Point mutations in a minibinder against a STAS domain-containing protein

The surface covered by the binder lay across two helical stretches of the target and the loops beside them, and it mixed aromatic and aliphatic side chains with polar and charged ones. The target was a STAS domain-containing protein from unclassified Candidatus Rokubacteria, and the sequence used may be a single domain of it.

Target sequence: MLRIEPVETSIGDCVLRLEGEVVGPWVAEIRRSCDQALATGARLTLELTDVTFIDRAGVELFRQLMRAGVVVVNCSPFLQTQLGT

Starting minibinder, 93 residues: GLTAEDIREAMRAFAEVVAKAKGYSSYEELREKEPKIAHNIERYAEFMVDVLEEDGDEELVRFLLRGIIDAYRDEIPSEELDKAYEVVLERLQ

This is the structural model for those sequences.
Amino acid sequence: MLRIEPVETSIGDCVLRLEGEVVGPWVAEIRRSCDQALATGARLTLELTDVTFIDRAGVELFRQLMRAGVVVVNCSPFLQTQLGT
Amino acid sequence: GLTAEDIREAMRAFAEVVAKAKGYSSYEELREKEPKIAHNIERYAEFMVDVLEEDGDEELVRFLLRGIIDAYRDEIPSEELDKAYEVVLERLQ
């Protein structure tokens, strides 16, 4: 189960809070949400405080997003090891 | 070479070390009392299995196993960590 929650921020900034497991079809849903946010020209931050696991497709997605300038914050030590940060 | 069962055995041994270091009698008790920690350990094991089976990247698997063991080094006596690490090392030889 994954929940994607927009968080109110200042103009030009977008924060998406993710909660649960980033697995299977939810990887595509995260990509879609991120693409929509980026299409507005906003700076995007992904907040992973309550993310408990990321599958291989999710790791690749987050690496691609980080290469594109998306900020990823609040990873647990396990998630940091998964992401190679 | 390294197999999925090697990874699962290594992570099961590690999970028992974590449980005892936290004062539980077994991993089963850890799962009951701290299910989020147990869930992360179990899912991390399957992440490494996926890396092995999809990429064949044994070196990355070893890096990840070392990383999770090292994350617990300050909380768990080194003798117990060495047991989990030894299972992985025997499989790598």

On the target, the site comprised R56, V59, P77, F78, T81 and Q82 in helices and E21, V23, T52, F53, I54 and D55 in loops. All structures were models, and every effect on binding was predicted by evaluating those models, not measured. Each variant carried one binder mutation and was compared with the reference, the best design up to that point. The first reference was the starting design, which could not be placed reliably on the target.

Variant 1. N40Y put an aromatic ring in place of a small amide in binder helix 3, where no contacts could yet be assigned. The variant ranked about level with the reference and was not kept. Its placement remained uncertain, so the comparison said little about what this position needed.

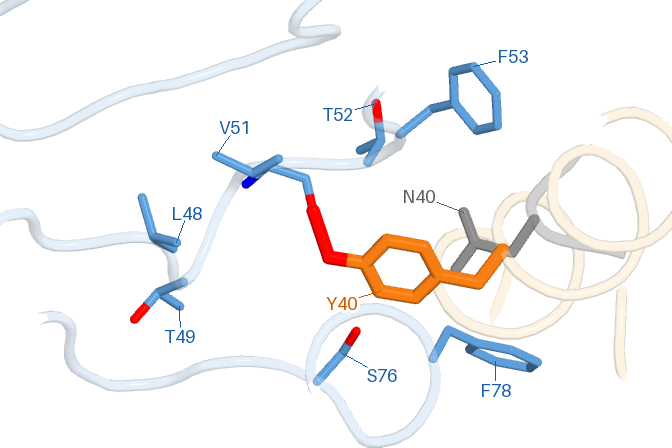
N40Y near target T52, F53 and F78, with the old side chain in gray, the new one in orange and target residues in blue. Here and below, any dashes link polar atoms that lie close in one sampled model; the discussion ignores those that don't recur across predictions.

Variant 2. I68V shortened a hydrophobic side chain in helix 4 that likewise had no assignable partner. The mutation was predicted to be harmless but no help, and the reference stood. V68 lay against target F78, a reasonable pairing of nonpolar groups that did not suffice to improve the ranking.

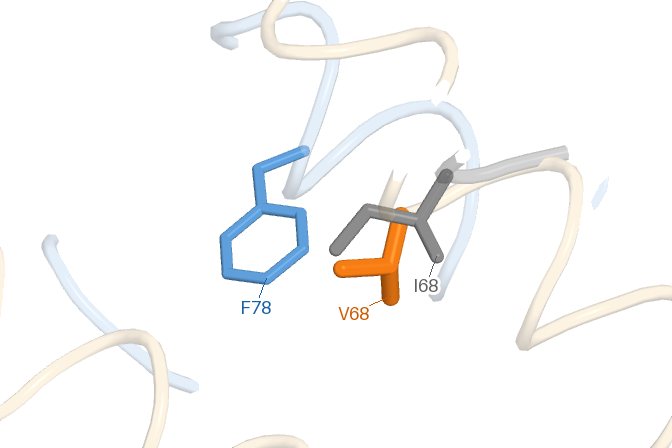
I68V beside target F78.

Variant 3. R43V exchanged a long, positively charged residue in helix 3, its contacts still undefined, for a short branched one. The calculation disfavored the change. With neither design reliably placed, no particular contact could be blamed, although valine is generally less suited to a helix than arginine.

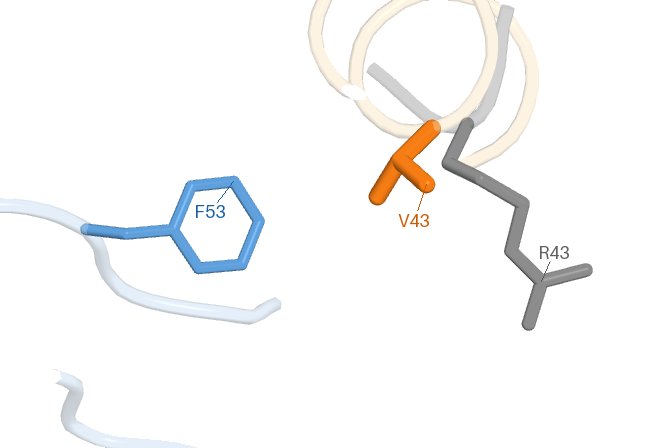
R43V near target F53, with the old binder laid onto the new pose.

Variant 4. Y44I replaced a tyrosine in helix 3, also without established contacts, with a smaller aliphatic residue. The result was a large predicted gain, and this variant became the reference. The binder now had a defined position, with I44 nestled against target F53 and F78. A compact nonpolar side chain probably fitted against these two rings in a way the longer, hydroxyl-bearing tyrosine could not.

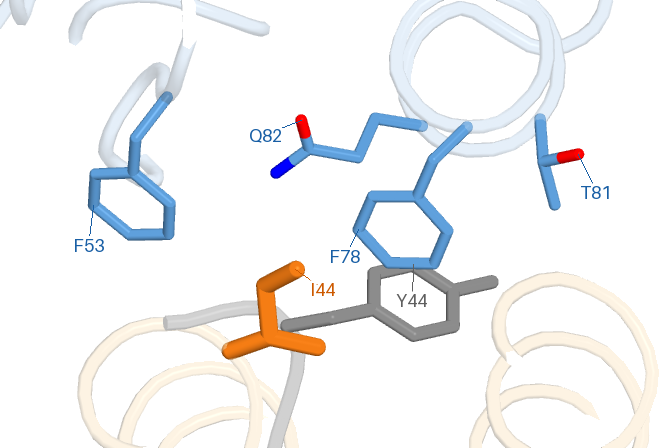
Y44I among target F53, F78, T81 and Q82.

Variant 5. E54Q removed the charge from a helix 3 glutamate that rested against target R56. It ranked worse. Q54 only grazed the arginine, and a hydrogen bond from the backbone of binder D50 to that residue disappeared, while binder L64 gained contact with target T81. The negative charge had probably helped hold the positive arginine against the helix.

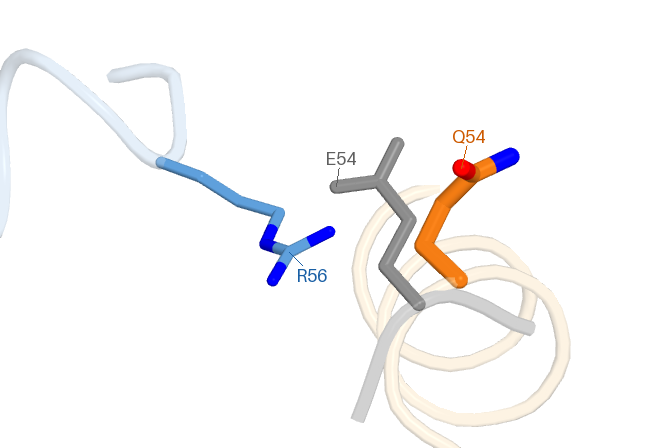
E54Q beside target R56.

Variant 6. D74E lengthened by one methylene an acidic residue in helix 4 that had no persistent contact with the target. The mutation was predicted to be helpful and was carried forward with Y44I. E74 just brushed target P77, and binder E54 lost its contact with target R56 in this model. These changes did not explain the improvement, which may instead have reflected glutamate's greater tendency to form helices.

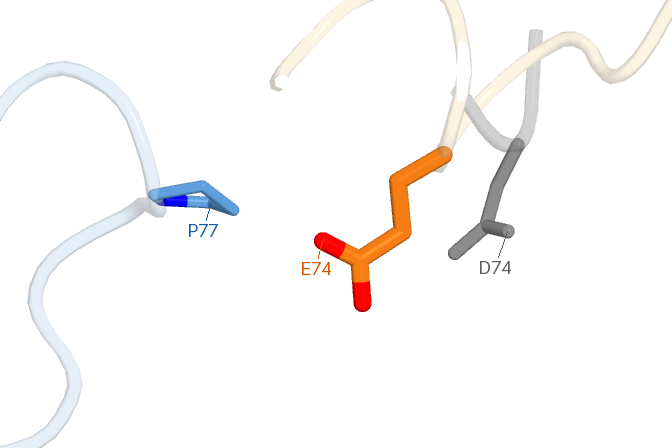
D74E near target P77.

Variant 7. E75L made the next residue in helix 4 hydrophobic; the original glutamate had no regular partner on the target. A large predicted loss followed. L75 found no partner either, so direct contacts offered no explanation. The glutamate may have supported the binder's own fold or its overall charge balance.

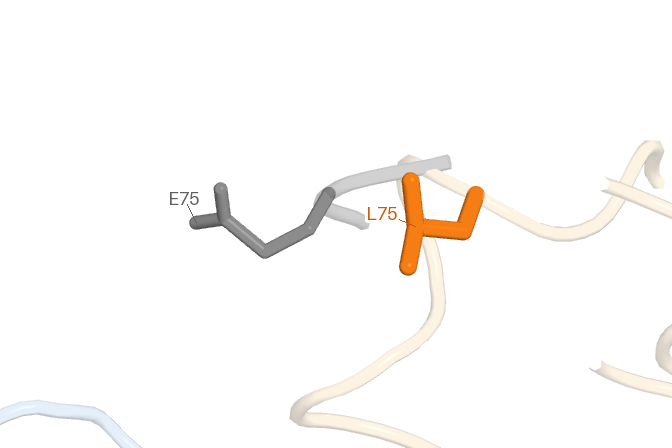
E75L, with the old binder laid onto the new pose and no target residue close enough to be drawn.

Variant 8. N40S shortened the asparagine that, in the current reference, formed a hydrogen bond to the backbone of target T52. The variant ranked far worse, and its position on the target became uncertain. Serine can also form hydrogen bonds, but it was probably too short to reach the loop backbone from the same place.

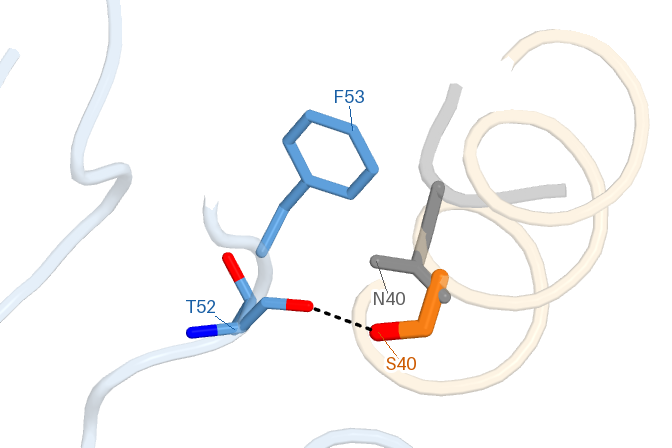
N40S near target T52 and F53.

Variant 9. I68L changed the branching, but not the size, of a side chain that lay against target F78. The calculation favored it, and it joined Y44I/D74E in the reference. L68 kept the contact with F78, and binder L64 gained one with target Q82. Leucine branches farther from the backbone than isoleucine or valine and suits helices better than either, which may have let helix 4 settle more closely onto the target.

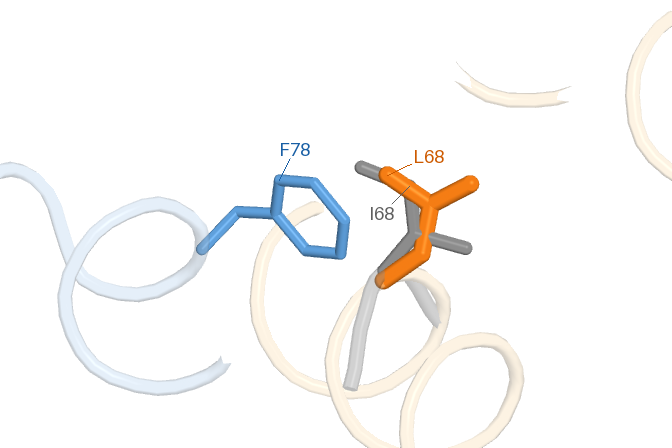
I68L beside target F78.

Variant 10. I44Y restored the original tyrosine at the position that contacted target F53 and F78. The reversion was predicted to be very harmful. Y44 still touched both rings and formed a hydrogen bond to the backbone of target T52, but binder N40 lost its own bond to that backbone; binder L64 also picked up target T81. The bulkier residue seemed to displace N40, which agreed with the preference for isoleucine in variant 4.

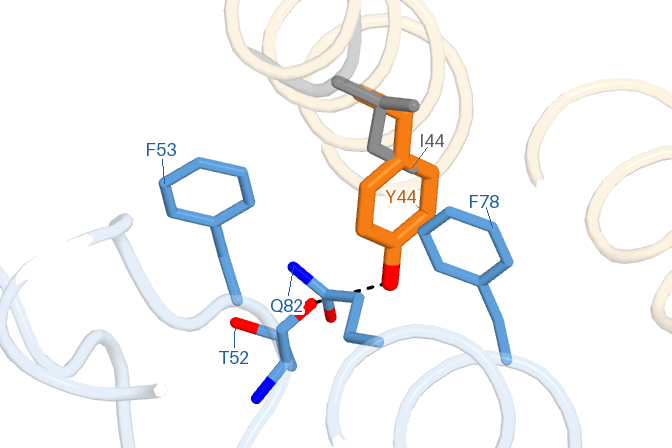
I44Y among target T52, F53, F78 and Q82.

Variant 11. Y72F removed the hydroxyl from a helix 4 tyrosine that made no lasting contact with the target. This produced a predicted loss. F72 also stayed off the target, while target R56 lost contact with binder V51 and gained it with binder E54. The effect was presumably indirect, perhaps through a role of the hydroxyl in positioning the binder's helices.

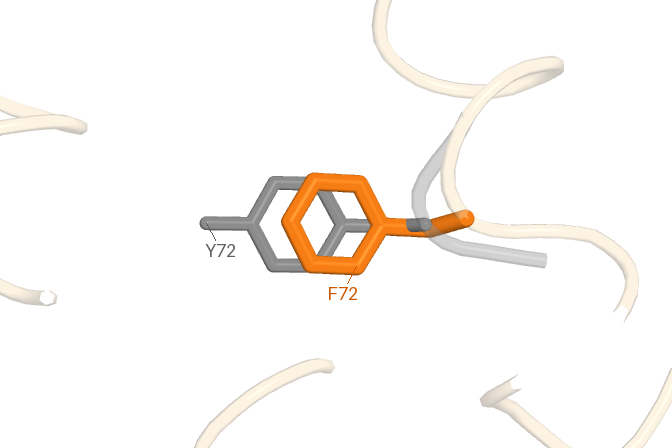
Y72F, with no target residue close enough to be drawn.

Variant 12. D55R reversed the charge of the binder's helix 3 aspartate, which formed a salt bridge with target R56. The calculation strongly disfavored it. The variant could no longer be placed with confidence, most likely because an attraction had been replaced by repulsion between two arginines. As with E54Q, giving up negative charge beside target R56 was costly.

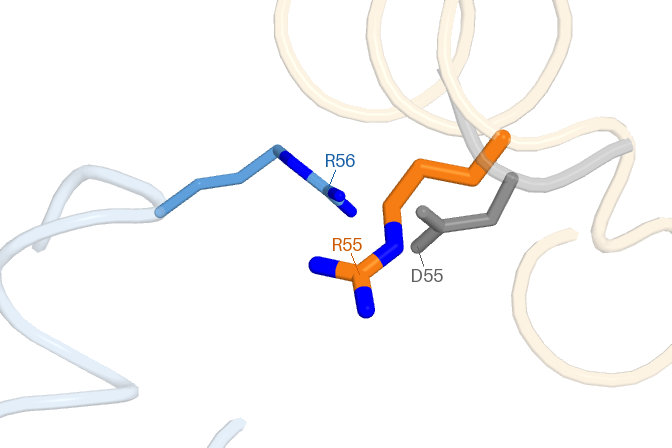
D55R near target R56, with the variant laid onto the earlier design's pose.

Variant 13. N40F substituted a nonpolar ring for the amide bonded to the backbone of target T52. It ranked far below the reference. F40 reached target F78, but its side chain could not form the hydrogen bond, and the new contact apparently did not compensate. The similar N40Y had made no difference, but it was tested in a design with no well-defined interface to lose.

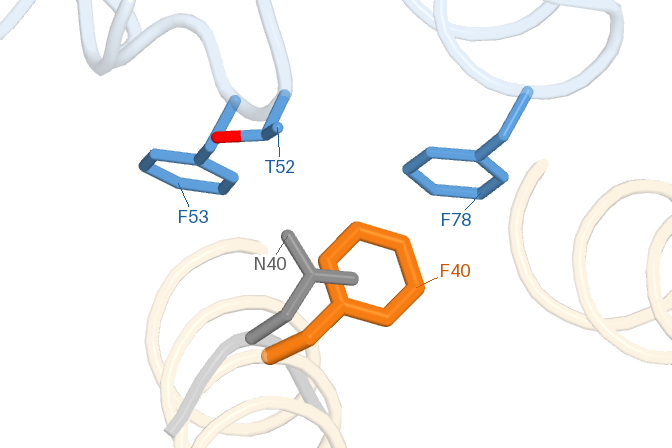
N40F among target T52, F53 and F78.

Variant 14. A71L enlarged a helix 4 alanine that lay in light contact with target P77 and F78. The predicted loss was large. L71 only skimmed F78 and no longer touched P77, and binder V51 came away from target R56. There was probably too little room for leucine, so the binder shifted instead of gaining a closer fit.

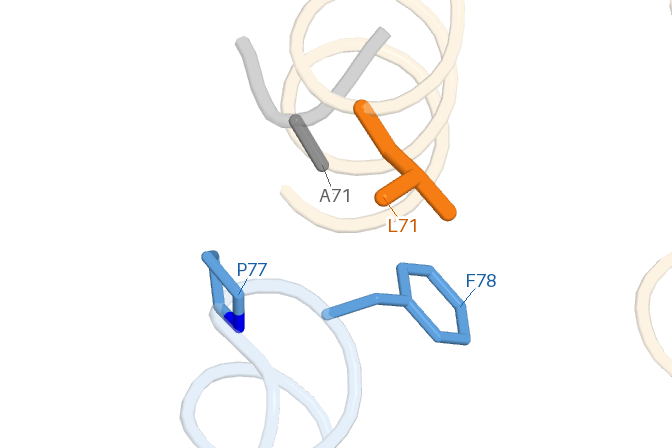
A71L beside target P77 and F78.

Variant 15. V51H placed a polar ring in helix 3, where valine had rested against target R56. The mutation was predicted to be very harmful. H51 still contacted the arginine, so the cost was not a simple loss of contact. The larger ring may have crowded the space where R56 met the binder's acidic residues.

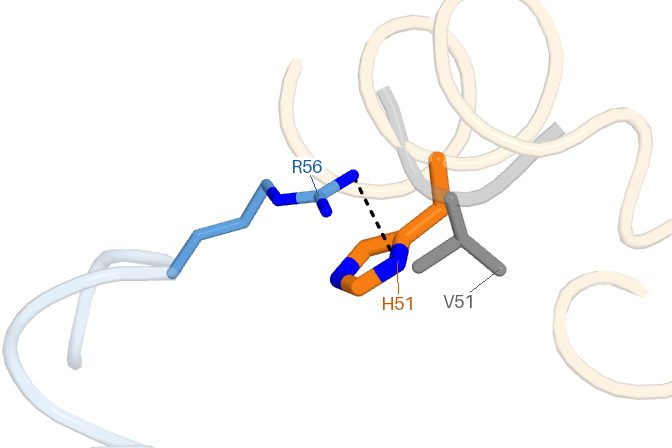
V51H beside target R56.

Variant 16. R43K kept the positive charge of a residue that formed a salt bridge with target E21 and lay along target F53. The ranking was essentially unchanged, and arginine was retained. K43 preserved the contact with F53 but not the salt bridge. That bridge therefore appeared dispensable when a long, flexible, cationic side chain remained, which valine had not provided in variant 3.

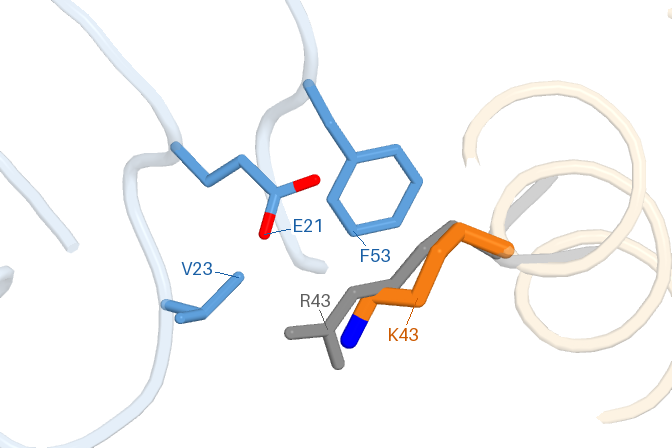
R43K near target E21, V23 and F53.

Variant 17. V51L added one carbon to the valine touching target R56 and kept the position nonpolar. This variant ranked far worse. L51 remained against the arginine, and binder L64 gained contact with target T81, but neither observation explained the drop. Since histidine and leucine were both disfavored, size or shape was a likelier constraint than polarity.

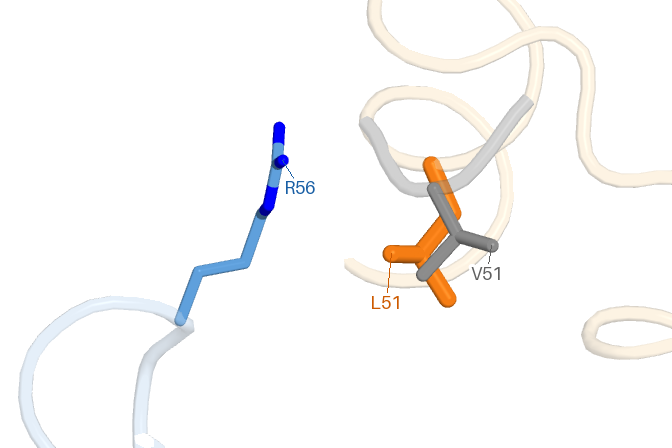
V51L beside target R56.

Variant 18. R43W introduced a bulky, uncharged aromatic residue in place of the arginine that engaged target E21 and F53. A large predicted loss resulted, and the model gave no dependable placement. Alongside the valine and lysine variants, this suggested that hydrophobicity alone did not suit the position, which seemed to need a slender chain with a positive tip.

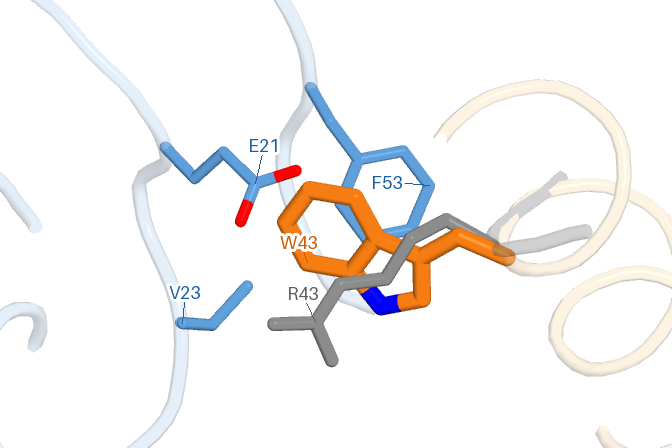
R43W near target E21, V23 and F53, with the variant laid onto the earlier design's pose.

Variant 19. A71F put an aromatic ring on the alanine at the edge of target P77 and F78. It was strongly disfavored by the calculation. F71 made fuller contact with F78 than alanine had, but no longer touched P77. As with leucine, the added bulk probably held helix 4 out of its preferred position.

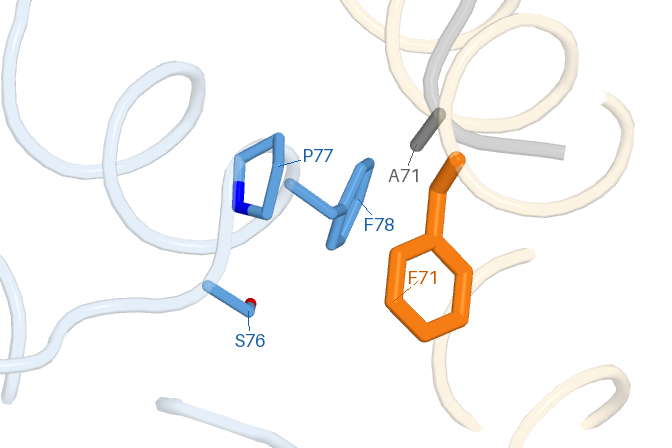
A71F beside target S76, P77 and F78.

The best design overall was variant 9, which carried Y44I/I68L/D74E. It ranked far better than the starting design, and its interface was predicted with confidence.

Final sequence: GLTAEDIREAMRAFAEVVAKAKGYSSYEELREKEPKIAHNIERIAEFMVDVLEEDGDEELVRFLLRGLIDAYREEIPSEELDKAYEVVLERLQ

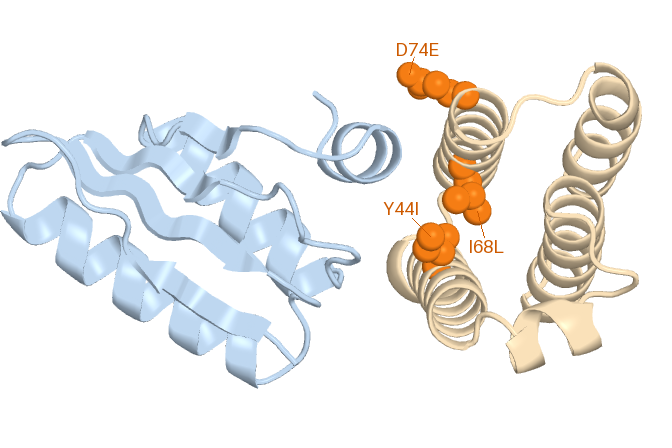
The final complex, with the target in pale blue, the binder in pale orange and the side chains that differ from the start as orange spheres.

The predictions favored a nonpolar center built around target F53 and F78, with isoleucine at binder position 44 touching both rings and leucine at 68 against F78. In the final model, binder F47 spanned target F53, D55, R56 and V59, binder F63 met target T81, and binder L64 met target F78 and Q82. These three binder residues were never mutated, so their importance was not tested.

On one side of this center, the calculation favored asparagine at binder position 40, bonded to the backbone of target T52, and arginine or lysine at 43, lying along target F53. Target E21 formed a salt bridge with binder R43 and a hydrogen bond with the untested binder H39. On the other side, target R56 was best served by a small valine at binder position 51 and acidic residues at 54 and 55. Both acids formed salt bridges with it in the final model, although the E54 contact varied between models.

The predictions argued against larger side chains at binder positions 44, 51 and 71, serine or phenylalanine at 40, valine or tryptophan at 43, and any of the tested losses of negative charge near target R56. They also favored E74 and the retention of Y72 and E75 in the binder, although these residues had little or no contact with the target. Overall, the calculation preferred side chains that fitted the available space and preserved the polar pairings over bulkier ones that merely added contact.